Scientist: The target is a DUF4287 domain-containing protein from Alphaproteobacteria: MPLDLNYLPGIEKKTGKTTKDFVALAVAKGLGDPTIKPGVRIAWLKQDFGLGHGHAMFMAHAIRDALLEGN

The starting design is a 77-residue minibinder: SLEEKLARIFREVSDKMKEVGSDDNDEAAIESIIYFYEDGNEDAEEEYEEFLDDVKDNEKKVEILKELRVKLKKVLQ

Computed backbone of the complex, before any changes:
Amino acid sequence: MPLDLNYLPGIEKKTGKTTKDFVALAVAKGLGDPTIKPGVRIAWLKQDFGLGHGHAMFMAHAIRDALLEGN
Amino acid sequence: SLEEKLARIFREVSDKMKEVGSDDNDEAAIESIIYFYEDGNEDAEEEYEEFLDDVKDNEKKVEILKELRVKLKKVLQ
């Protein structure tokens, strides 16, 4: 079974931002290298956007996947 | 199939977590951990440990998450 991505709409509702928006913000912040450890993006998401730890983990994962596909 | 085994693990662990008071944030973390392990991401262990630390004050959640790691290691070896 593919992983459930239901959490993305909830994150969008809370923050007003999509995965694409977070990718652009990560790049602007200097976090656009897909080899950056996920803990760095997780901390950033928690600090700047108020995500809970699990939602931050989920979004950091989604950001990394989007960056890898952009290669 | 691996996908079926991982889905079973997610449901089993999520059900146990709900019995001890999990929320949507905890479930998102569990799903993310499974995905990191399935992907073979070298950071999977670190991210698992970060979430374990996040819930460390709830010993029942900690026990369930240790079971999660054991189940994932077995399926993905």
């Amino acid at each position: 079974m593919p992983l459930d991505l239901n959490y993305l709409p909830g994150i969008e509702k809370k923050t007003g931002k999509t995965t694409k928006d977070f990718v652009a913000l990560a790049v602007a912040k200097g976090l656009g290298d897909p080899t950056i450890k996920p803990g760095v993006r997780i901390a950033w998401l928690k600090q700047d956007f108020g995500l809970g730890h699990g939602h931050a983990m989920f979004m950091a994962h989604a950001i990394r996947d989007a960056l890898l596909e952009g290669n | 199939s691996l996908e079926e085994k991982l889905a079973r693990i997610f449901r089993e662990v999520s059900d146990k977590m709900k019995e001890v008071g999990s929320d949507d944030n905890d479930e998102a973390a569990i799903e993310s951990i499974i995905y990191f392990y399935e992907d073979g991401n070298e950071d999977a262990e670190e991210e698992y440990e970060e979430f374990l630390d996040d819930v460390k004050d709830n010993e029942k959640k900690v026990e369930i998450l240790k079971e999660l790691r054991v189940k994932l290691k077995k399926v993905l070896q």

Where do they meet?

Colleague: All structures and effects on binding here are computed estimates, not measurements. The binder's second helix runs from target Gly54 and His55, past Tyr7, Leu3, Met57 and Phe58, to His61 and Arg64. Its third helix meets target Lys37, Pro38 and His53.

Scientist: Taking that design as the parent sequence, is binding lost with D24E/Y35L/V75A?

Colleague: No, it's predicted to be preserved, and the parent stays. Binder positions 24 and 35 give up hydrogen bonds to target His55 and Asp65 but keep their packing, suggesting neither bond is essential. Position 75 makes no lasting contact.

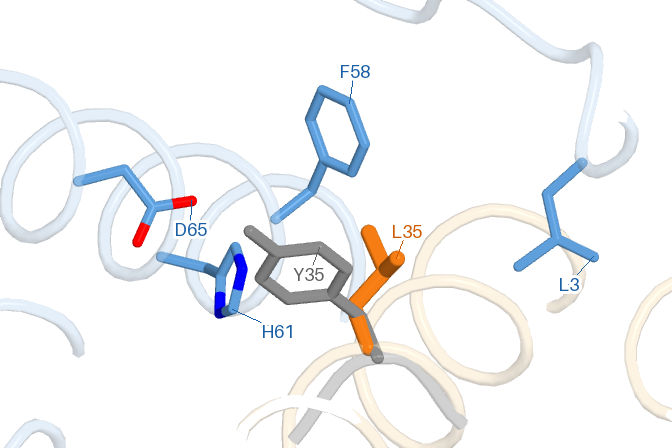
Y35L, with the old side chain gray, the new one orange, and target Leu3, Phe58, His61 and Asp65 blue. Only one of the repeated predictions is pictured each time, with dashes for its possible hydrogen bonds; some don't hold up in repeat predictions, and the text doesn't count them.

Scientist: Is E3P/E47L better, worse or the same?

Colleague: About the same in the prediction, so it isn't kept. Binder Leu47 still rests on target Pro38, though it cannot hydrogen-bond to the Gly39 backbone as glutamate does. Position 3 loses only a glancing contact.

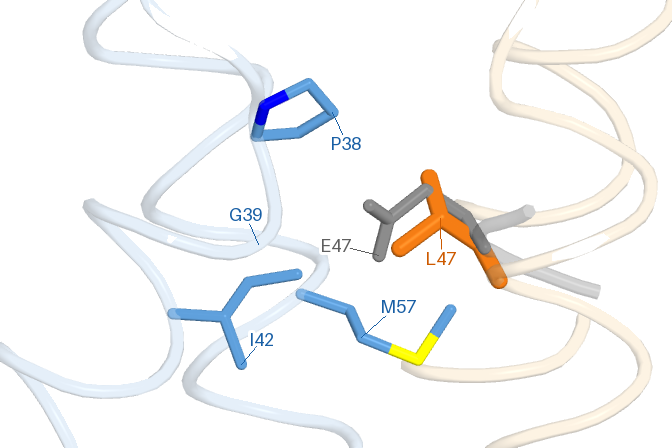
E47L beside target Pro38, Gly39 and Ile42.

Scientist: Following N25L/E31R/D43T, how does the binder compare?

Colleague: It's predicted to bind far worse, with no reliable placement. In the parent, binder Asn25 and Glu31 hydrogen-bond to the target backbone, and Asp43 pairs with target Lys37. The mutations plausibly disrupt all three interactions, but their effects can't be separated.

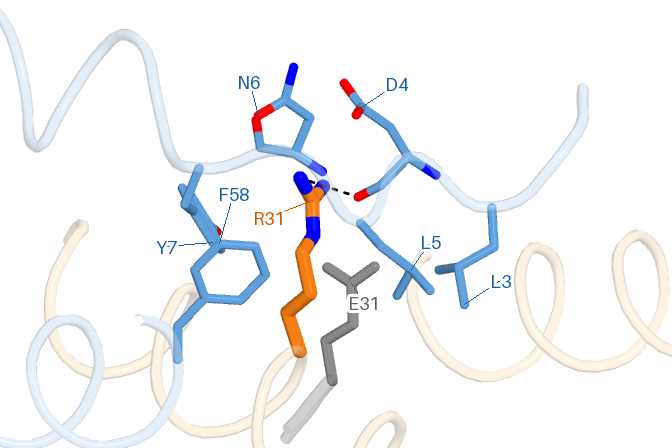
E31R among target Leu3, Asp4, Tyr7 and Phe58.

Scientist: Is binding lost with E27N/A28Y/I34V/D39P?

Colleague: Yes, predicted binding declines sharply, and no convincing complex forms. Tyrosine may be too large where binder Ala28 meets target Tyr7 and His55. Proline removes the charge that pairs with target Arg64 and could distort the second helix.

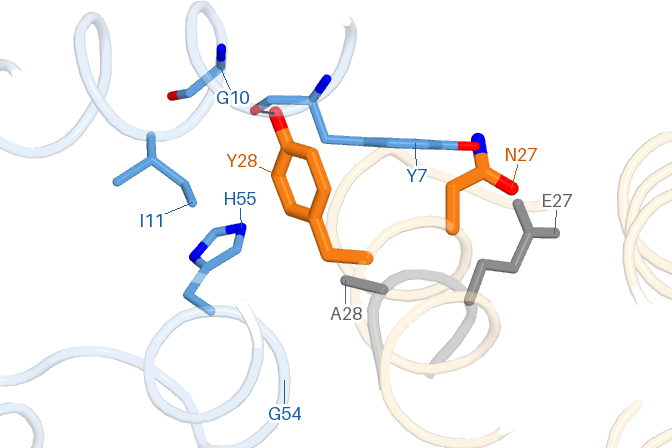
A28Y/E27N near target Tyr7, Gly54 and His55.

Scientist: Is N25D/A29G better, worse or the same as the parent sequence?

Colleague: Better, by prediction, and it becomes the parent. Binder Asp25 keeps asparagine's hydrogen bonds to the backbone of target Gly54 and His55, packs against both, and adds a bond to the His55 side chain. A carboxylate probably suits this spot because the start of a helix exposes backbone NH groups. Binder Gly29, like the alanine, only grazes the target, while Phe51 loses its contact with target His53.

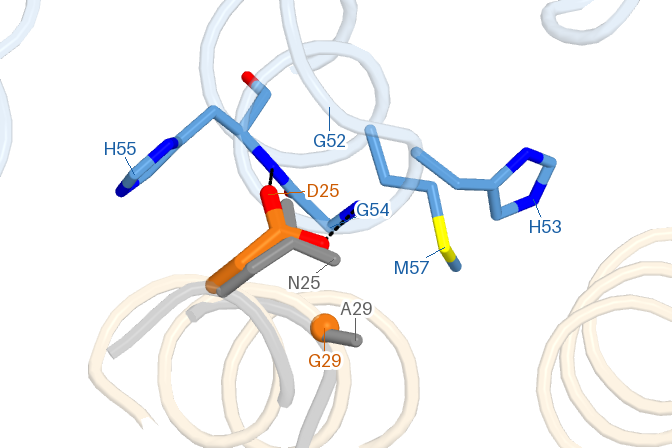
N25D/A29G beside target Gly52, Gly54, His55 and Met57.

Scientist: How does binding compare after E3F/F10Y?

Colleague: It's expected to be comparable, so the parent stands. Binder Phe3 reaches target Leu3, and position 10 trades packing against target Leu5 for a hydrogen bond to Tyr7. These first-helix contacts bring no evident net benefit.

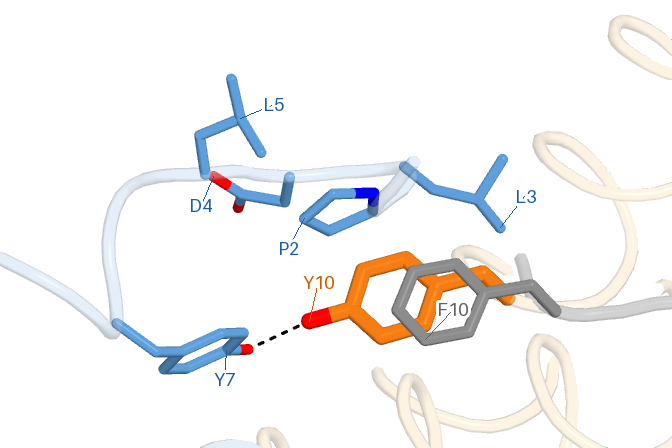
F10Y near target Leu3, Leu5 and Tyr7.

Scientist: Does E3M/E38V cost any binding?

Colleague: Yes, modelled binding falls steeply, and the binder's placement is uncertain. The contacts don't explain it: in the parent, position 3 has no stable partner and Glu38 only brushes target Met1.

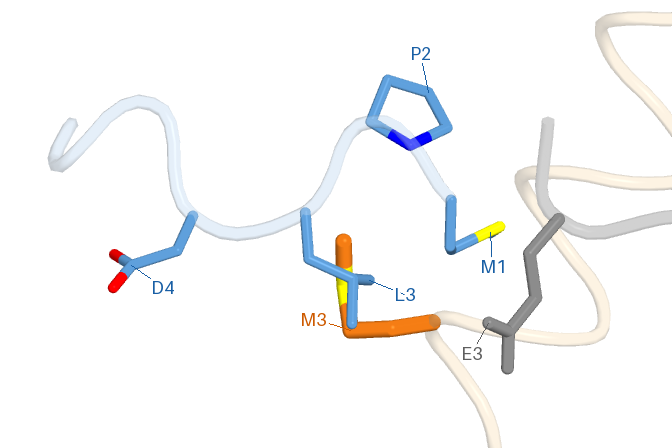
E3M, overlaid on the parent's pose, near target Met1, Pro2 and Leu3.

Scientist: Is D24T/I34E/N41W/E50Q better, worse or unchanged?

Colleague: Worse in the prediction, despite new contacts. Binder Thr24 keeps the bond to target His55 but leaves Tyr7. Binder Glu34 gains target Met1, Trp41 lies against target Pro38 and Arg64, and Gln50 meets target His53. However, binder Phe10 and Glu31 lose target Leu5 and Leu3, respectively, and that packing may matter more.

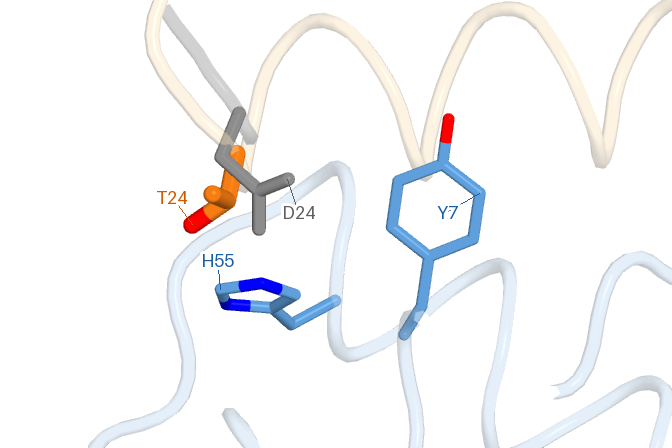
D24T beside target Tyr7 and His55.

Scientist: Following A28I/Y35T, how does the binder fare?

Colleague: It's predicted to bind comparably and isn't kept. Binder Ile28 adds target Gly54 and Phe58 to alanine's contacts, while the shorter Thr35 keeps target His61 but loses Met1 and Leu3. Gains and losses may cancel.

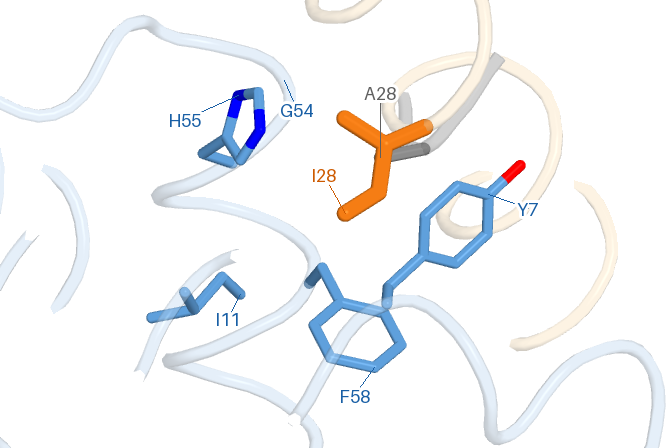
A28I among target Tyr7, Gly54, His55 and Phe58.

Scientist: Is binding lost with A7L/F36T/E63S?

Colleague: No, computed binding holds level, and the parent stays. Binder Leu7 picks up target Leu3, and position 36 shifts from target Pro38 and Met57 to His61, so its aromatic ring seems replaceable here. Position 63 remains out of contact.

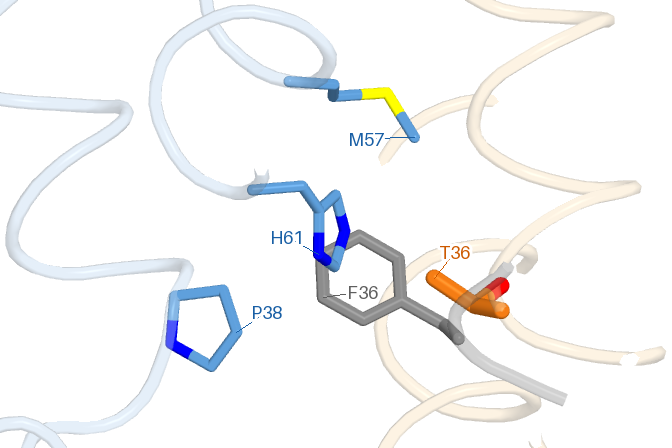
F36T near target Pro38, Met57 and His61.

Scientist: Is the E3D/S32T/E47Q variant better, worse or the same?

Colleague: Better, as modelled, and all three mutations carry forward. Binder Thr32 keeps serine's contact with target Met57 and its hydrogen bond to the Phe58 backbone, and now packs against Phe58 too. The extra methyl group is a plausible cause, though it isn't tested alone. Binder Asp3 only skims the target, and Gln47 stays on target Pro38 without the bond to Gly39.

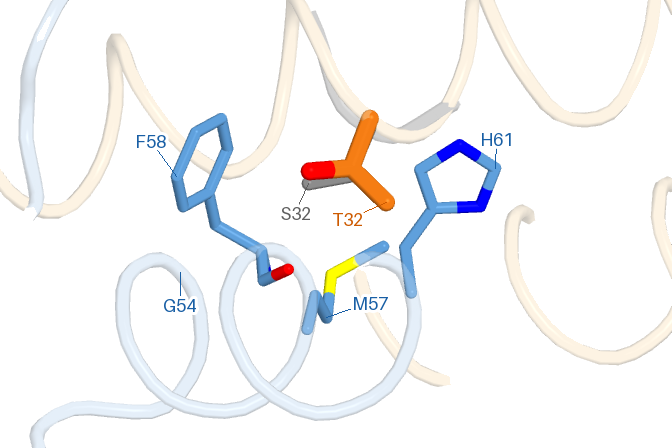
S32T beside target Met57, Phe58 and His61.

Scientist: After D25H/Y35Q, how does it compare with that parent?

Colleague: It's expected to bind worse. Binder His25 finds a hydrogen bond to target Lys14 but loses those to the Gly54 and His55 backbone, probably a poor trade. Binder Gln35 keeps target His61 and loses Met1.

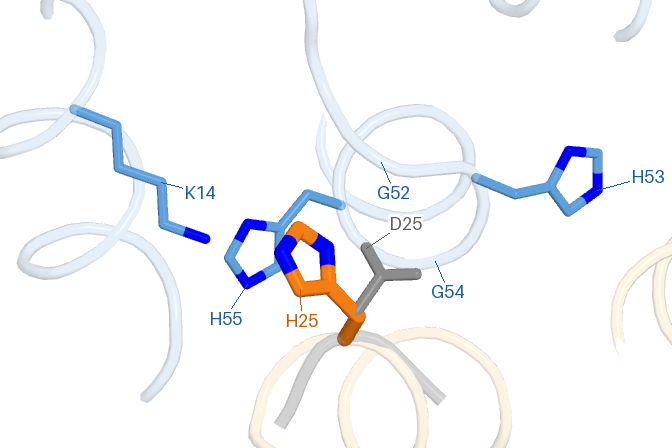
D25H near target Lys14, Gly54 and His55.

Scientist: Does binding drop with D24L/Q47Y?

Colleague: Yes, the predicted drop is large. Binder Leu24 loses aspartate's contacts with target Tyr7 and His55. Binder Tyr47 adds target Ile42 alongside Pro38, but binder Thr32 loses its backbone hydrogen bond and Asp43 comes off target Pro38. Either mutation could be unsettling the fit.

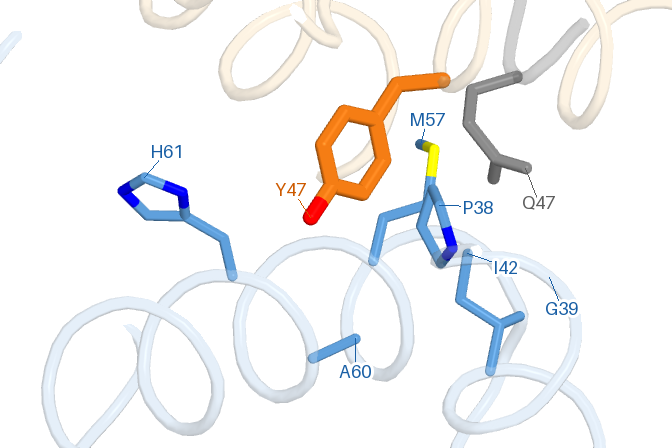
Q47Y among target Pro38, Ile42 and Met57.

Scientist: Is D25L/Y35W better, worse or the same?

Colleague: Far worse by prediction, with no dependable bound arrangement. Leucine's side chain cannot accept the hydrogen bonds that binder Asp25 takes from the target backbone. Tryptophan might also crowd target His61, where the parent's tyrosine rests.

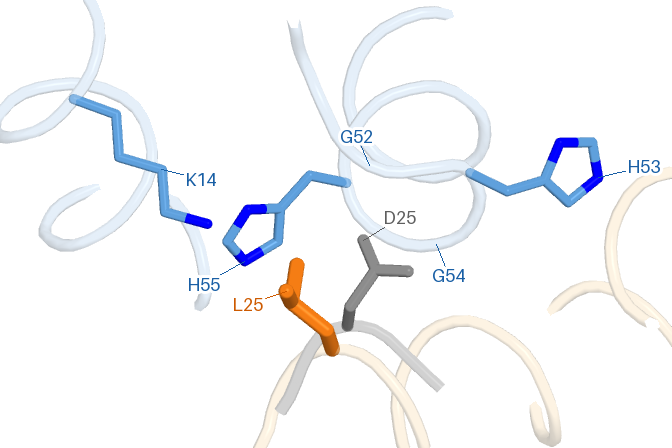
D25L beside target Gly52, Gly54 and His55.

Scientist: Following A28E/E31Y/F36M/E50N, how does binding compare?

Colleague: It's computed to be far worse. Binder Glu28 stretches to target Pro9 and Gly10, and Tyr31 adds target Phe58, but binder Asp24 loses both target Tyr7 and His55. The larger side chains may displace that end of the helix. Position 36 moves from target Pro38 to His61, and position 50 stays peripheral.

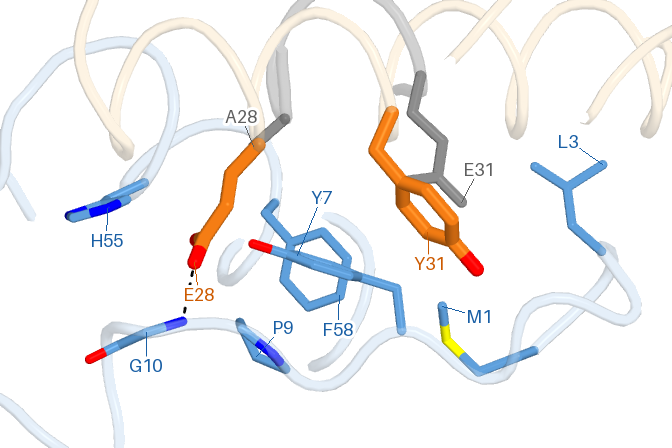
A28E/E31Y near target Tyr7, Pro9, Gly10 and Phe58.

Scientist: Is binding lost with E31M/E46D?

Colleague: No, a gain is predicted, and this becomes the parent sequence. Binder Met31 keeps glutamate's contacts with target Leu3 and Tyr7 and adds Leu5. A flexible, nonpolar side chain likely suits that hydrophobic patch better than a charge. Binder Asp46 no longer pairs with target Lys37, so that salt bridge appears dispensable.

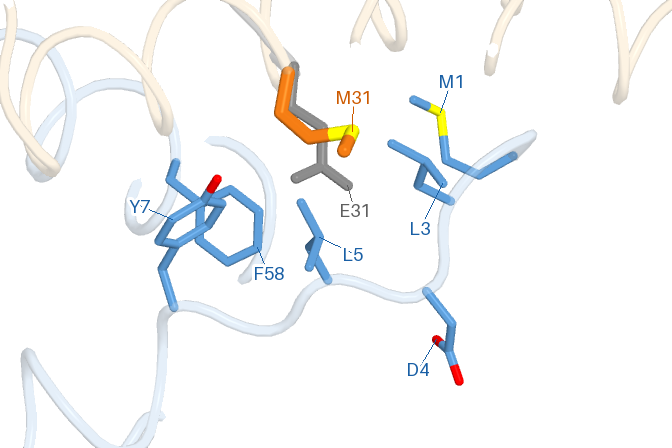
E31M among target Leu3, Leu5, Tyr7 and Phe58.

Scientist: Is D24L/Y35L/D54H/V55K better, worse or the same?

Colleague: Better in the prediction, and all four mutations are kept. Binder Leu24 packs against target His55 instead of hydrogen-bonding to it, and leaves Tyr7. Binder Leu35 keeps target His61 but loses Met1, binder His54 stays on target His53, and position 55 makes no lasting contact. Meanwhile, binder Asp25 regains its bond to the target His55 side chain, and binder Phe36 and Asp39 engage target His61.

The gain may come from those neighbors. D24L also appears in a much poorer variant and Y35L in a neutral one, so neither can be called helpful alone.

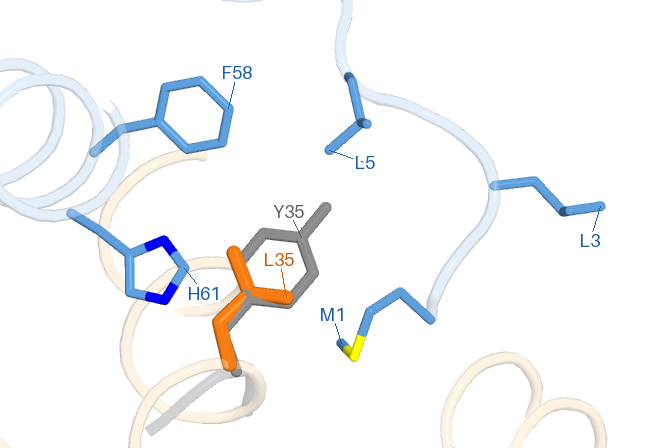
Y35L near target Met1, Phe58 and His61.

Scientist: Following F10Y/D25Y/A28W/N41S, how does the binder compare?

Colleague: It's predicted to bind far worse, without a trustworthy placement. Binder Asp25 and Ala28 sit against target Gly54 and His55, where two large rings would probably clash and break the hydrogen bonds. The mutations at position 10, on target Pro2, and at peripheral position 41 may also contribute.

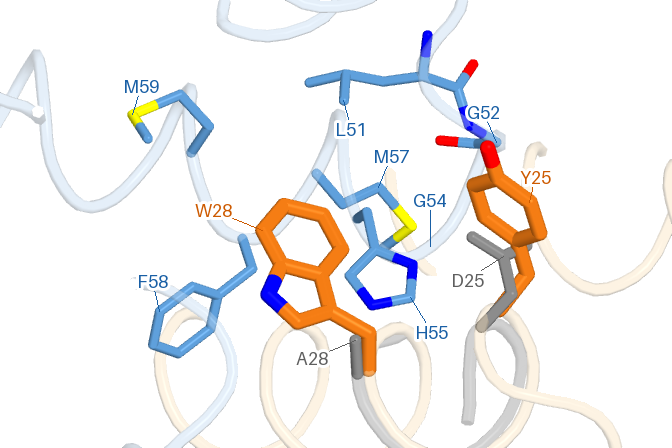
D25Y/A28W, overlaid on the parent's pose, near target Gly54, His55 and Phe58.

Scientist: Which design is best overall?

Colleague: The one combining N25D/A29G, E3D/S32T/E47Q, E31M/E46D and D24L/Y35L/D54H/V55K. Its interface is confidently modelled, and it's predicted to bind far better than the start: SLDEKLARIFREVSDKMKEVGSDLDDEAGIMTIILFYEDGNEDAEDQYEEFLDHKKDNEKKVEILKELRVKLKKVLQ

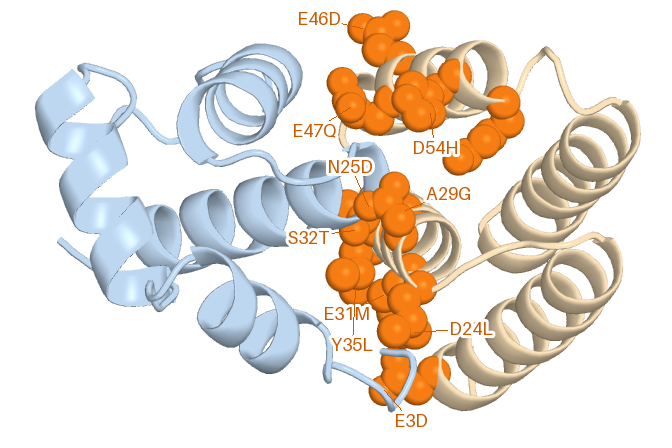
The final complex, with the target pale blue, the binder pale orange and side chains that differ from the start as orange spheres.

Scientist: What does this target want from a binder?

Colleague: The predictions favor an interface carried by the binder's second helix. Position 25 suits a small hydrogen-bond acceptor, preferably aspartate, facing the backbone of target Gly54 and His55. Position 28 suits alanine and tolerates isoleucine. Methionine is favored at 31, against target Tyr7 and Phe58, and threonine at 32, packing on target Met57 and Phe58 while bonding to the backbone.

Binder Leu35, Phe36 and Asp39 surround target His61, with some latitude at 35 and 36. On the third helix, Asp43 pairs with target Lys37, Gln47 covers target Pro38, and binder Phe51 and His54 meet target His53.

The predictions disfavor variants with leucine or rings at 25, large aromatics or glutamate at 28, arginine or tyrosine at 31, or proline at 39, though each of these comes with other mutations. Extra contacts at the rim seem less useful than preserving the central hydrogen bonds and close nonpolar fit.